Editing an antibody Fv against a Megasphaera protein

The target is the crAss001_48 related protein from Megasphaera, possibly a single domain of it: MKDYIYRMMDERKDLATKAYALANFLSNTPIVLNDTEKYLMHEQLEIMNRYIDILDARIDNALLKEQKEDEK

The starting Fv, numbered sequentially along each chain, is: VH: QVQLVQSGAEVKKPGESVKVSCKASGYAFTIFSIHWVRQAPGQGLEWMGWIRPNRGTTQYNEKFKGRVTITADKSTSTAYMELSSLRSEDTAVYYCAREFFPLDYWGQGTTVTVSS VL: DIQMTQSPSSLSASVGDRVTITCKASQNIHKYLAWYQQKPGKAPKLLISSADDLESGVPSRFSGSGSGTDFTLTISSLQPEDFATYFCQQYFSRRATFGQGTKVEIK

Structure prediction before any mutation:
Amino acid sequence: MKDYIYRMMDERKDLATKAYALANFLSNTPIVLNDTEKYLMHEQLEIMNRYIDILDARIDNALLKEQKEDEK
Amino acid sequence: QVQLVQSGAEVKKPGESVKVSCKASGYAFTIFSIHWVRQAPGQGLEWMGWIRPNRGTTQYNEKFKGRVTITADKSTSTAYMELSSLRSEDTAVYYCAREFFPLDYWGQGTTVTVSS
Amino acid sequence: DIQMTQSPSSLSASVGDRVTITCKASQNIHKYLAWYQQKPGKAPKLLISSADDLESGVPSRFSGSGSGTDFTLTISSLQPEDFATYFCQQYFSRRATFGQGTKVEIK
């Protein structure tokens, strides 16, 4: 297994953990956020979500590619 | 509190289809994948596929390719698994589970019985 | 796909016994291995993630070890509520695969 695949998996795990924490904060915080804070945090969450999607796709593709190489 | 609540038991005949729902609550539905896993009576766990609700991306176990369709409705935080062309060997309990390294929360299961 | 092989398929034990269950992966999965407990009529419950990380609320008598291809679940002193079926699962690939299960029964 190539090292970059493990790094992507670790990065995906870290990012998902942080995205979950941010989503939970936005849903449950007793703190009153101004409109700018709400907007930027929701934008941050959307970007993190998209990044997770790309990492998942890259990991899937990398694992499939290694499987095919091993079959040769 | 994270919760996955599945639709009720189904009795079907061979050749029919079944659609099982999985309603998520207590977490941000779009961030984590939902997996579908089934268990035939007295058997182990068999992975069917997953969906990432954010963009609707899926991956299926090839065993079920062509018969299984997994979807999600973000507005209701609900995932669905539809299995078509049912056979007697599809009799099983069907589970949905949230993926957060690994499958950390599971639905209660939906019994699907396929009999003539 | 990554094959997961559990042993034994069943065992009989008494309350207070030390129980060891093993799981072997067909390729290196590093520490991306989970253990689940399943009681009859219930969904699996996650016990251990990352091979050795106890989930919140899981009794300390449960422990996991291993990396690479060989993994072990240990129950240090079996309790009445521990009679169940145990599954390992690899999550190195998102195409999840499970061991066939180990049924722990009353002796």

Every structure and effect on binding described here is a computed prediction, and none has been measured.

The first mutant, heavy Asn54Gln, ranks worse than the starting design. The asparagine, in CDR-H2, rests against target Asn49 and hydrogen-bonds to target Asp53. Glutamine carries the same amide on a longer arm, which may overshoot its partner, but the mutant has no reliable placement from which to check this.

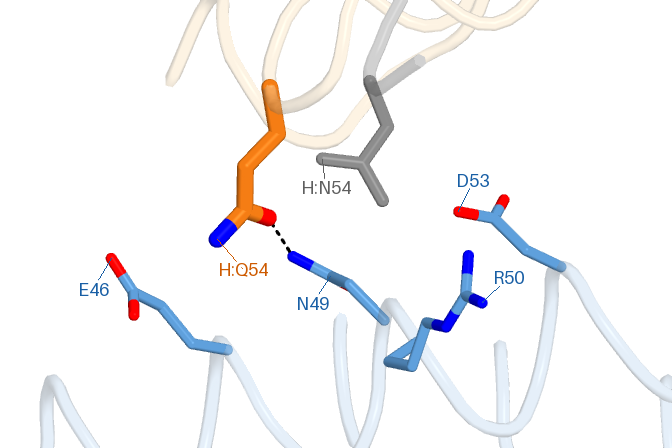
Heavy Asn54Gln near target Glu46, Asn49, Arg50 and Asp53, with the old side chain gray, the new one orange and the target's residues blue. These views use one predicted model apiece and draw its polar contacts as dashes; only those that persist from model to model count as bonds in the text.

Light His30Ile ranks far worse than the start. This CDR-L1 histidine lies against target Tyr6, and with isoleucine the complex becomes uncertain. A flat ring probably suits the tyrosine better than a branched aliphatic group does.

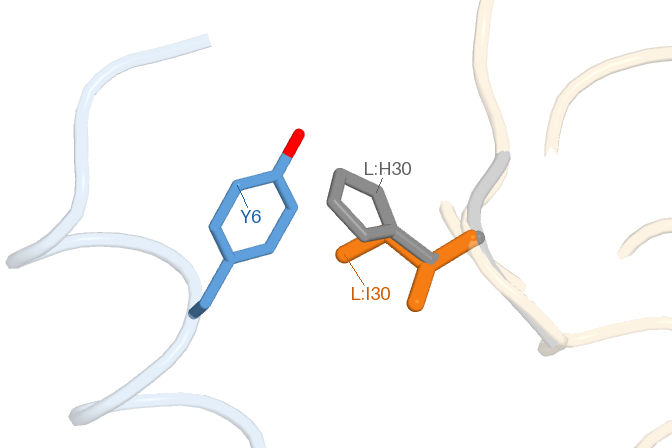
Light His30Ile, overlaid on the earlier design's pose, beside target Tyr6.

Light Arg94Tyr is computed to be strongly unfavorable. The arginine, in CDR-L3, forms a salt bridge with target Asp56, although it also sits near the like charge of target Arg12. The mutant's position is unresolved, but neutral tyrosine cannot make that bridge, which seems to be worth more than the repulsion costs.

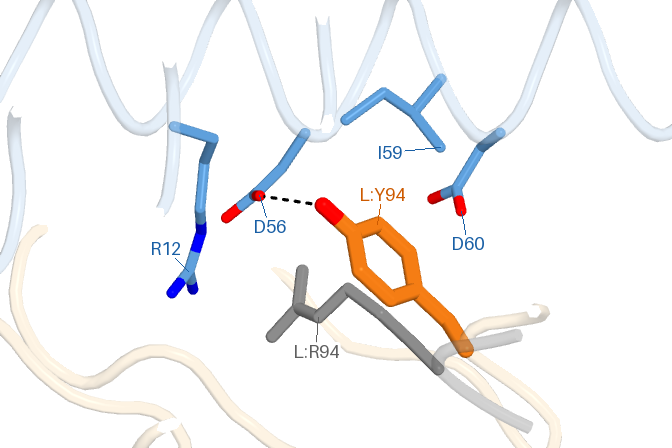
Light Arg94Tyr with target Arg12, Asp56, Ile59 and Asp60.

Heavy Arg55Trp also ranks far below the start. In CDR-H2, the arginine leans on target Arg50 despite their shared positive charge. Tryptophan removes that repulsion, yet no dependable complex emerges. Its broad, rigid double ring may be hard to accommodate here.

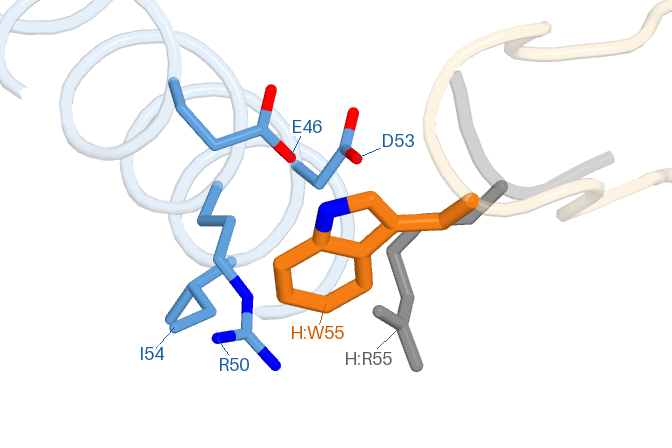
Heavy Arg55Trp with target Glu46, Arg50, Asp53 and Ile54.

With light Tyr32Asn, the design ranks far worse. This CDR-L1 tyrosine both packs against target Met9 and hydrogen-bonds to target Asp10. Asparagine is polar but much shorter, so it probably cannot do both jobs, though its contacts cannot be predicted with confidence.

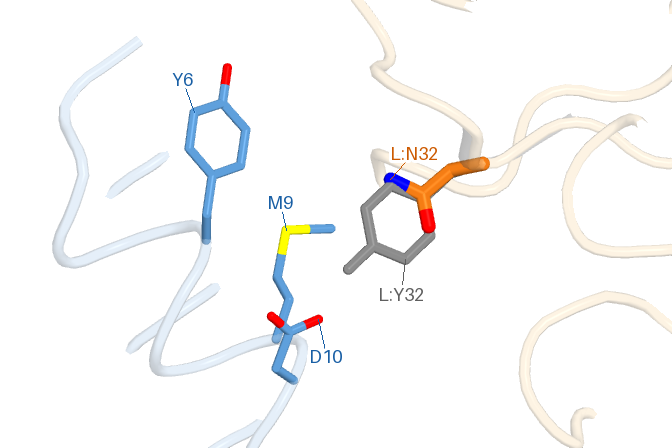
Light Tyr32Asn, superimposed on the earlier design's pose, with target Tyr6, Met9 and Asp10.

Heavy Phe32Tyr is computed to be unfavorable. The CDR-H1 phenylalanine touches target Tyr20, and adding a hydroxyl leaves the binding arrangement in doubt. The site may have little room for extra length or polarity.

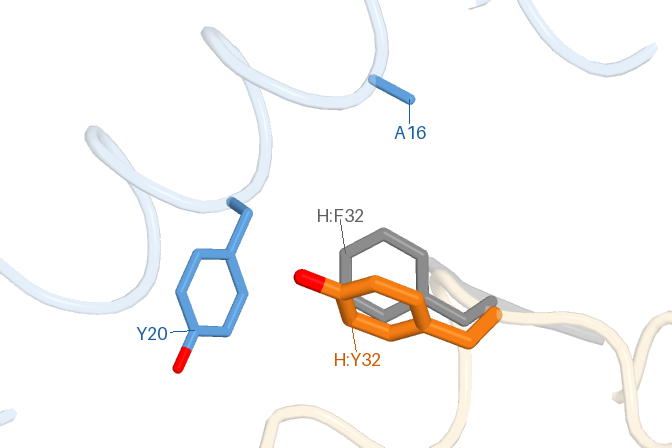
Heavy Phe32Tyr next to target Ala16 and Tyr20.

Heavy Phe32Leu ranks better than the start and becomes the current lead. Leucine keeps the contact with target Tyr20, which now also packs against heavy Ile31 and hydrogen-bonds to heavy Arg98. Heavy Arg55 gains a salt bridge to target Asp53. Some packing is lost, between heavy Arg52 and target Asp53, heavy Phe101 and target Arg12, and light Phe92 and target Leu63. A smaller nonpolar side chain plausibly lets its neighbors close around the target's tyrosine.

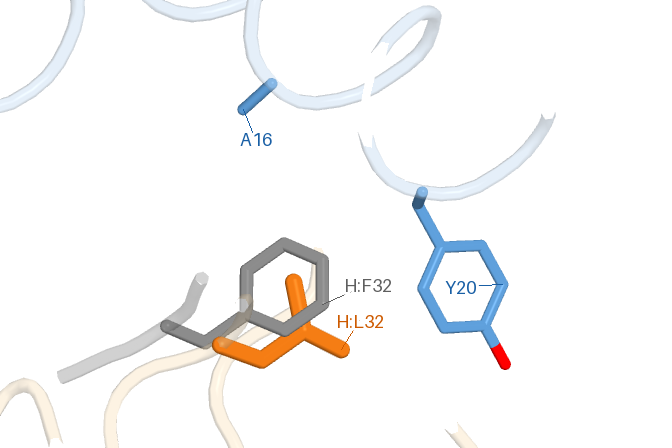
Heavy Phe32Leu next to target Ala16 and Tyr20.

Built on that lead, heavy Phe100Tyr ranks worse. The CDR-H3 phenylalanine spans target Thr17 and Tyr20, whereas tyrosine keeps only Tyr20. Heavy Ala28 gains contact with that same residue, but heavy Ile31 parts from target Leu45 and heavy Phe101 from target Ala16. The cost may lie in these wider shifts more than in the hydroxyl itself.

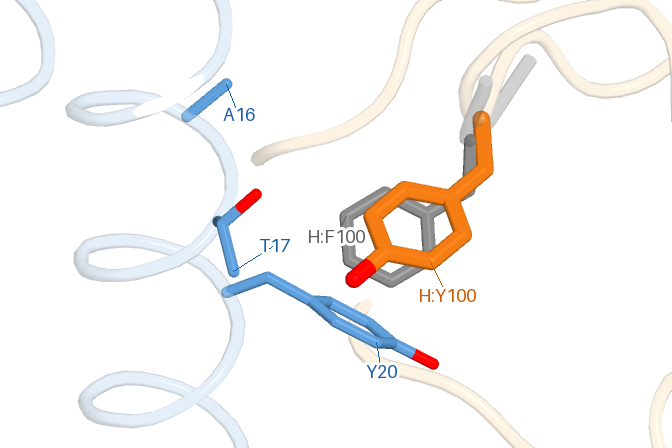
Heavy Phe100Tyr with target Ala16, Thr17 and Tyr20.

Heavy Ile31Tyr is computed to be favorable and joins heavy Phe32Leu in the current lead. The CDR-H1 isoleucine touches target Ala19, Tyr20, Ala23 and Leu45. Tyrosine keeps Leu45, gives up the others, and instead packs against target Asn49 and hydrogen-bonds to target Glu46. Elsewhere, light Phe92 regains target Leu63 and heavy Arg52 loses target Ile52. A ring with a polar tip seems well matched to this mixed patch of nonpolar and acidic surface.

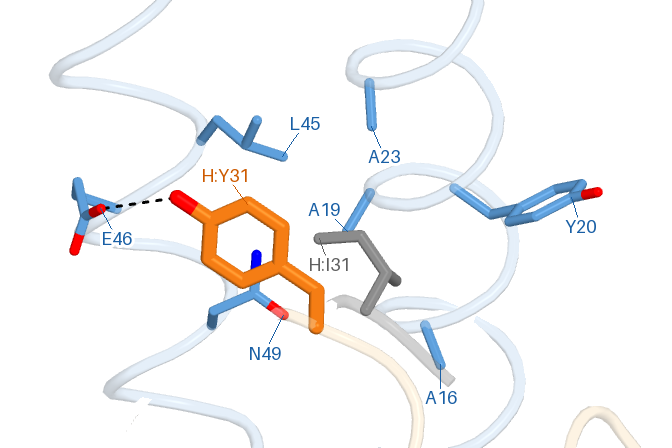
Heavy Ile31Tyr among target Ala16, Ala19, Tyr20, Ala23, Leu45, Glu46 and Asn49.

Heavy Phe100Leu ranks worse than the current lead. Leucine holds on to target Tyr20 but no longer reaches target Thr17, and a new hydrogen bond from light Ser50 to target Lys13 does not rescue it. This position may need the broader surface of an aromatic ring.

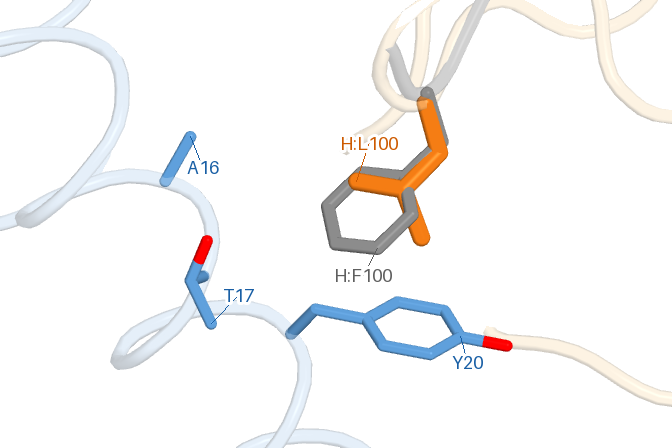
Heavy Phe100Leu with target Ala16, Thr17 and Tyr20.

Light Phe92Leu ranks better, so it is added to the current lead. In CDR-L3, phenylalanine touches target Met1, Tyr6, Met9 and Leu63. Leucine retains only Met9 and Leu63, while light Tyr32 picks up target Tyr6. The smaller side chain may fit this nonpolar patch more comfortably and leave room for its neighbor, so a residue that touches less can still give a better prediction.

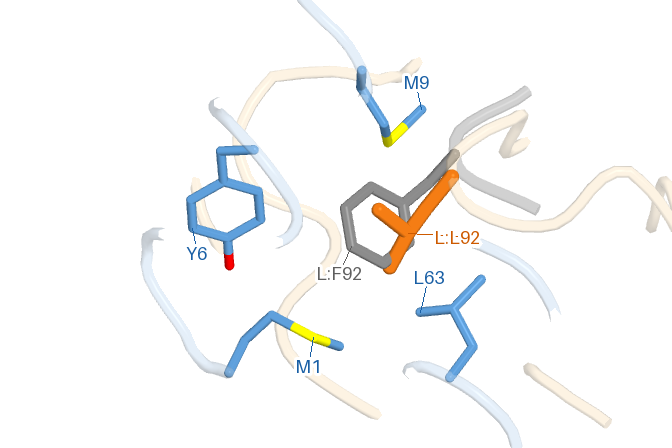
Light Phe92Leu with target Met1, Tyr6, Met9 and Leu63.

Heavy Arg55Tyr is computed to be about neutral, and the lead keeps its arginine. Tyrosine only grazes target Arg50 and Asp53, so lost packing against Arg50 may be offset by relief from its like charge. A positive charge appears dispensable here, and the earlier tryptophan result does not extend to every aromatic residue.

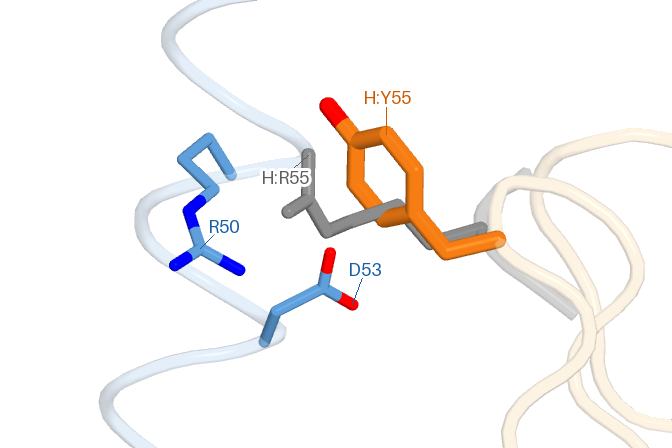
Heavy Arg55Tyr near target Arg50 and Asp53.

Heavy Tyr31Lys ranks far worse than the current lead. Lysine could in principle pair with target Glu46, the tyrosine's hydrogen-bond partner, but the mutant yields no trustworthy arrangement. A flexible, charged chain is probably a poor substitute for the surface that isoleucine and tyrosine both present to target Leu45.

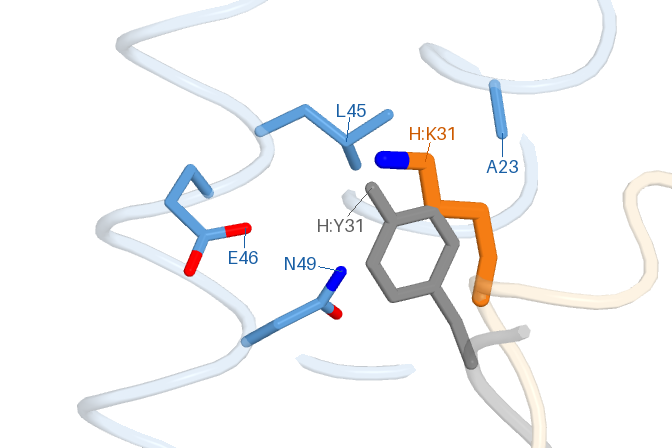
Heavy Tyr31Lys with target Ala23, Leu45, Glu46 and Asn49.

Heavy Phe100Tyr, now made on the lead carrying heavy Tyr31 and light Leu92, ranks about the same and is not kept. Tyrosine again holds target Tyr20 and loses target Thr17, but the earlier losses elsewhere do not recur. Losing Thr17 therefore need not be costly, and an edit's effect can depend on the design around it.

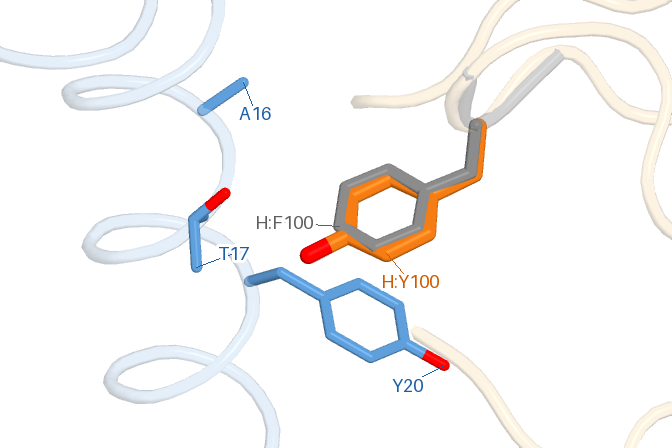
Heavy Phe100Tyr with target Ala16, Thr17 and Tyr20.

Heavy Arg52Phe is computed to be strongly unfavorable. This CDR-H2 arginine hydrogen-bonds to the side chain and backbone of target Asn49 and forms a salt bridge with target Asp53. Phenylalanine merely rests on Asn49. CDR-H1 shifts too: heavy Tyr31 trades target Glu46 and Asn49 for Ala23, and heavy Ala28 replaces heavy Tyr27 against target Tyr20. The arginine's polar network apparently anchors this region, outweighing its closeness to target Arg12.

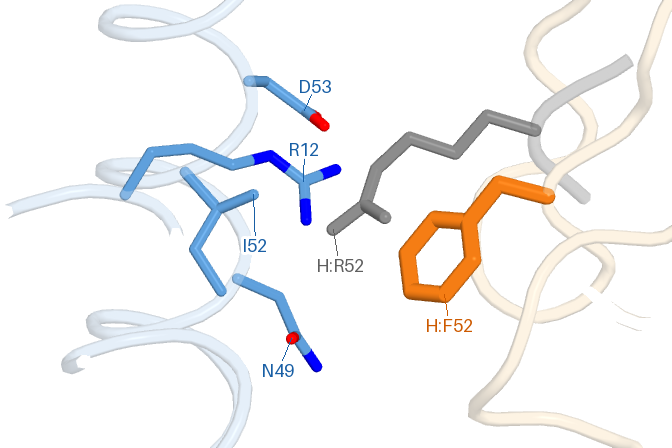
Heavy Arg52Phe with target Arg12, Asn49, Ile52 and Asp53.

The best design overall carries heavy Ile31Tyr + heavy Phe32Leu + light Phe92Leu. It ranks far better than the start, and its interface is predicted with confidence.

Its sequence is: VH: QVQLVQSGAEVKKPGESVKVSCKASGYAFTYLSIHWVRQAPGQGLEWMGWIRPNRGTTQYNEKFKGRVTITADKSTSTAYMELSSLRSEDTAVYYCAREFFPLDYWGQGTTVTVSS VL: DIQMTQSPSSLSASVGDRVTITCKASQNIHKYLAWYQQKPGKAPKLLISSADDLESGVPSRFSGSGSGTDFTLTISSLQPEDFATYFCQQYLSRRATFGQGTKVEIK

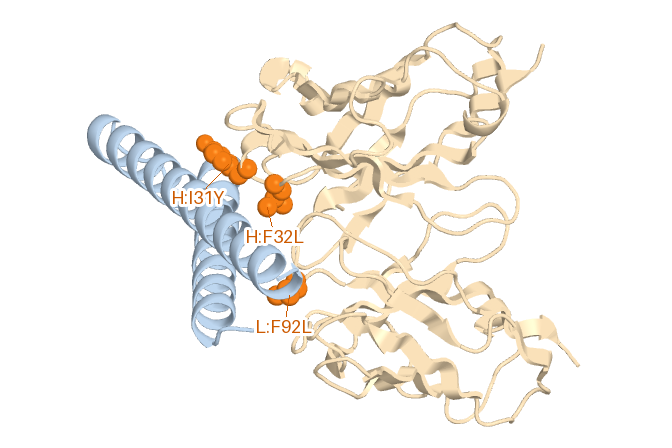
The whole final complex, with the target pale blue, the binder pale orange and the side chains that differ from the start as orange spheres.

On this helical target, the predictions favor arginines facing the acidic patch: heavy Arg52 at target Asp53, and light Arg94 at target Asp56 and Asp60. Heavy Asn54 adds a short hydrogen-bonding side chain. Around target Tyr20, they favor a compact leucine at heavy 32 and an aromatic ring, preferably phenylalanine, at heavy 100, supported by heavy Tyr27 and Arg98. Tyrosines at heavy 31 and light 32 combine packing with hydrogen bonds to target Glu46 and Asp10, respectively. Light His30 covers target Tyr6, and leucine at light 92 suits target Met9 and Leu63.

The predictions argue against replacing either anchoring arginine with an aromatic residue, lengthening heavy 54, or giving up the rings at light 30, light 32 and heavy 100. They also disfavor lysine at heavy 31, tyrosine at heavy 32 and tryptophan at heavy 55, a position that otherwise tolerates arginine or tyrosine.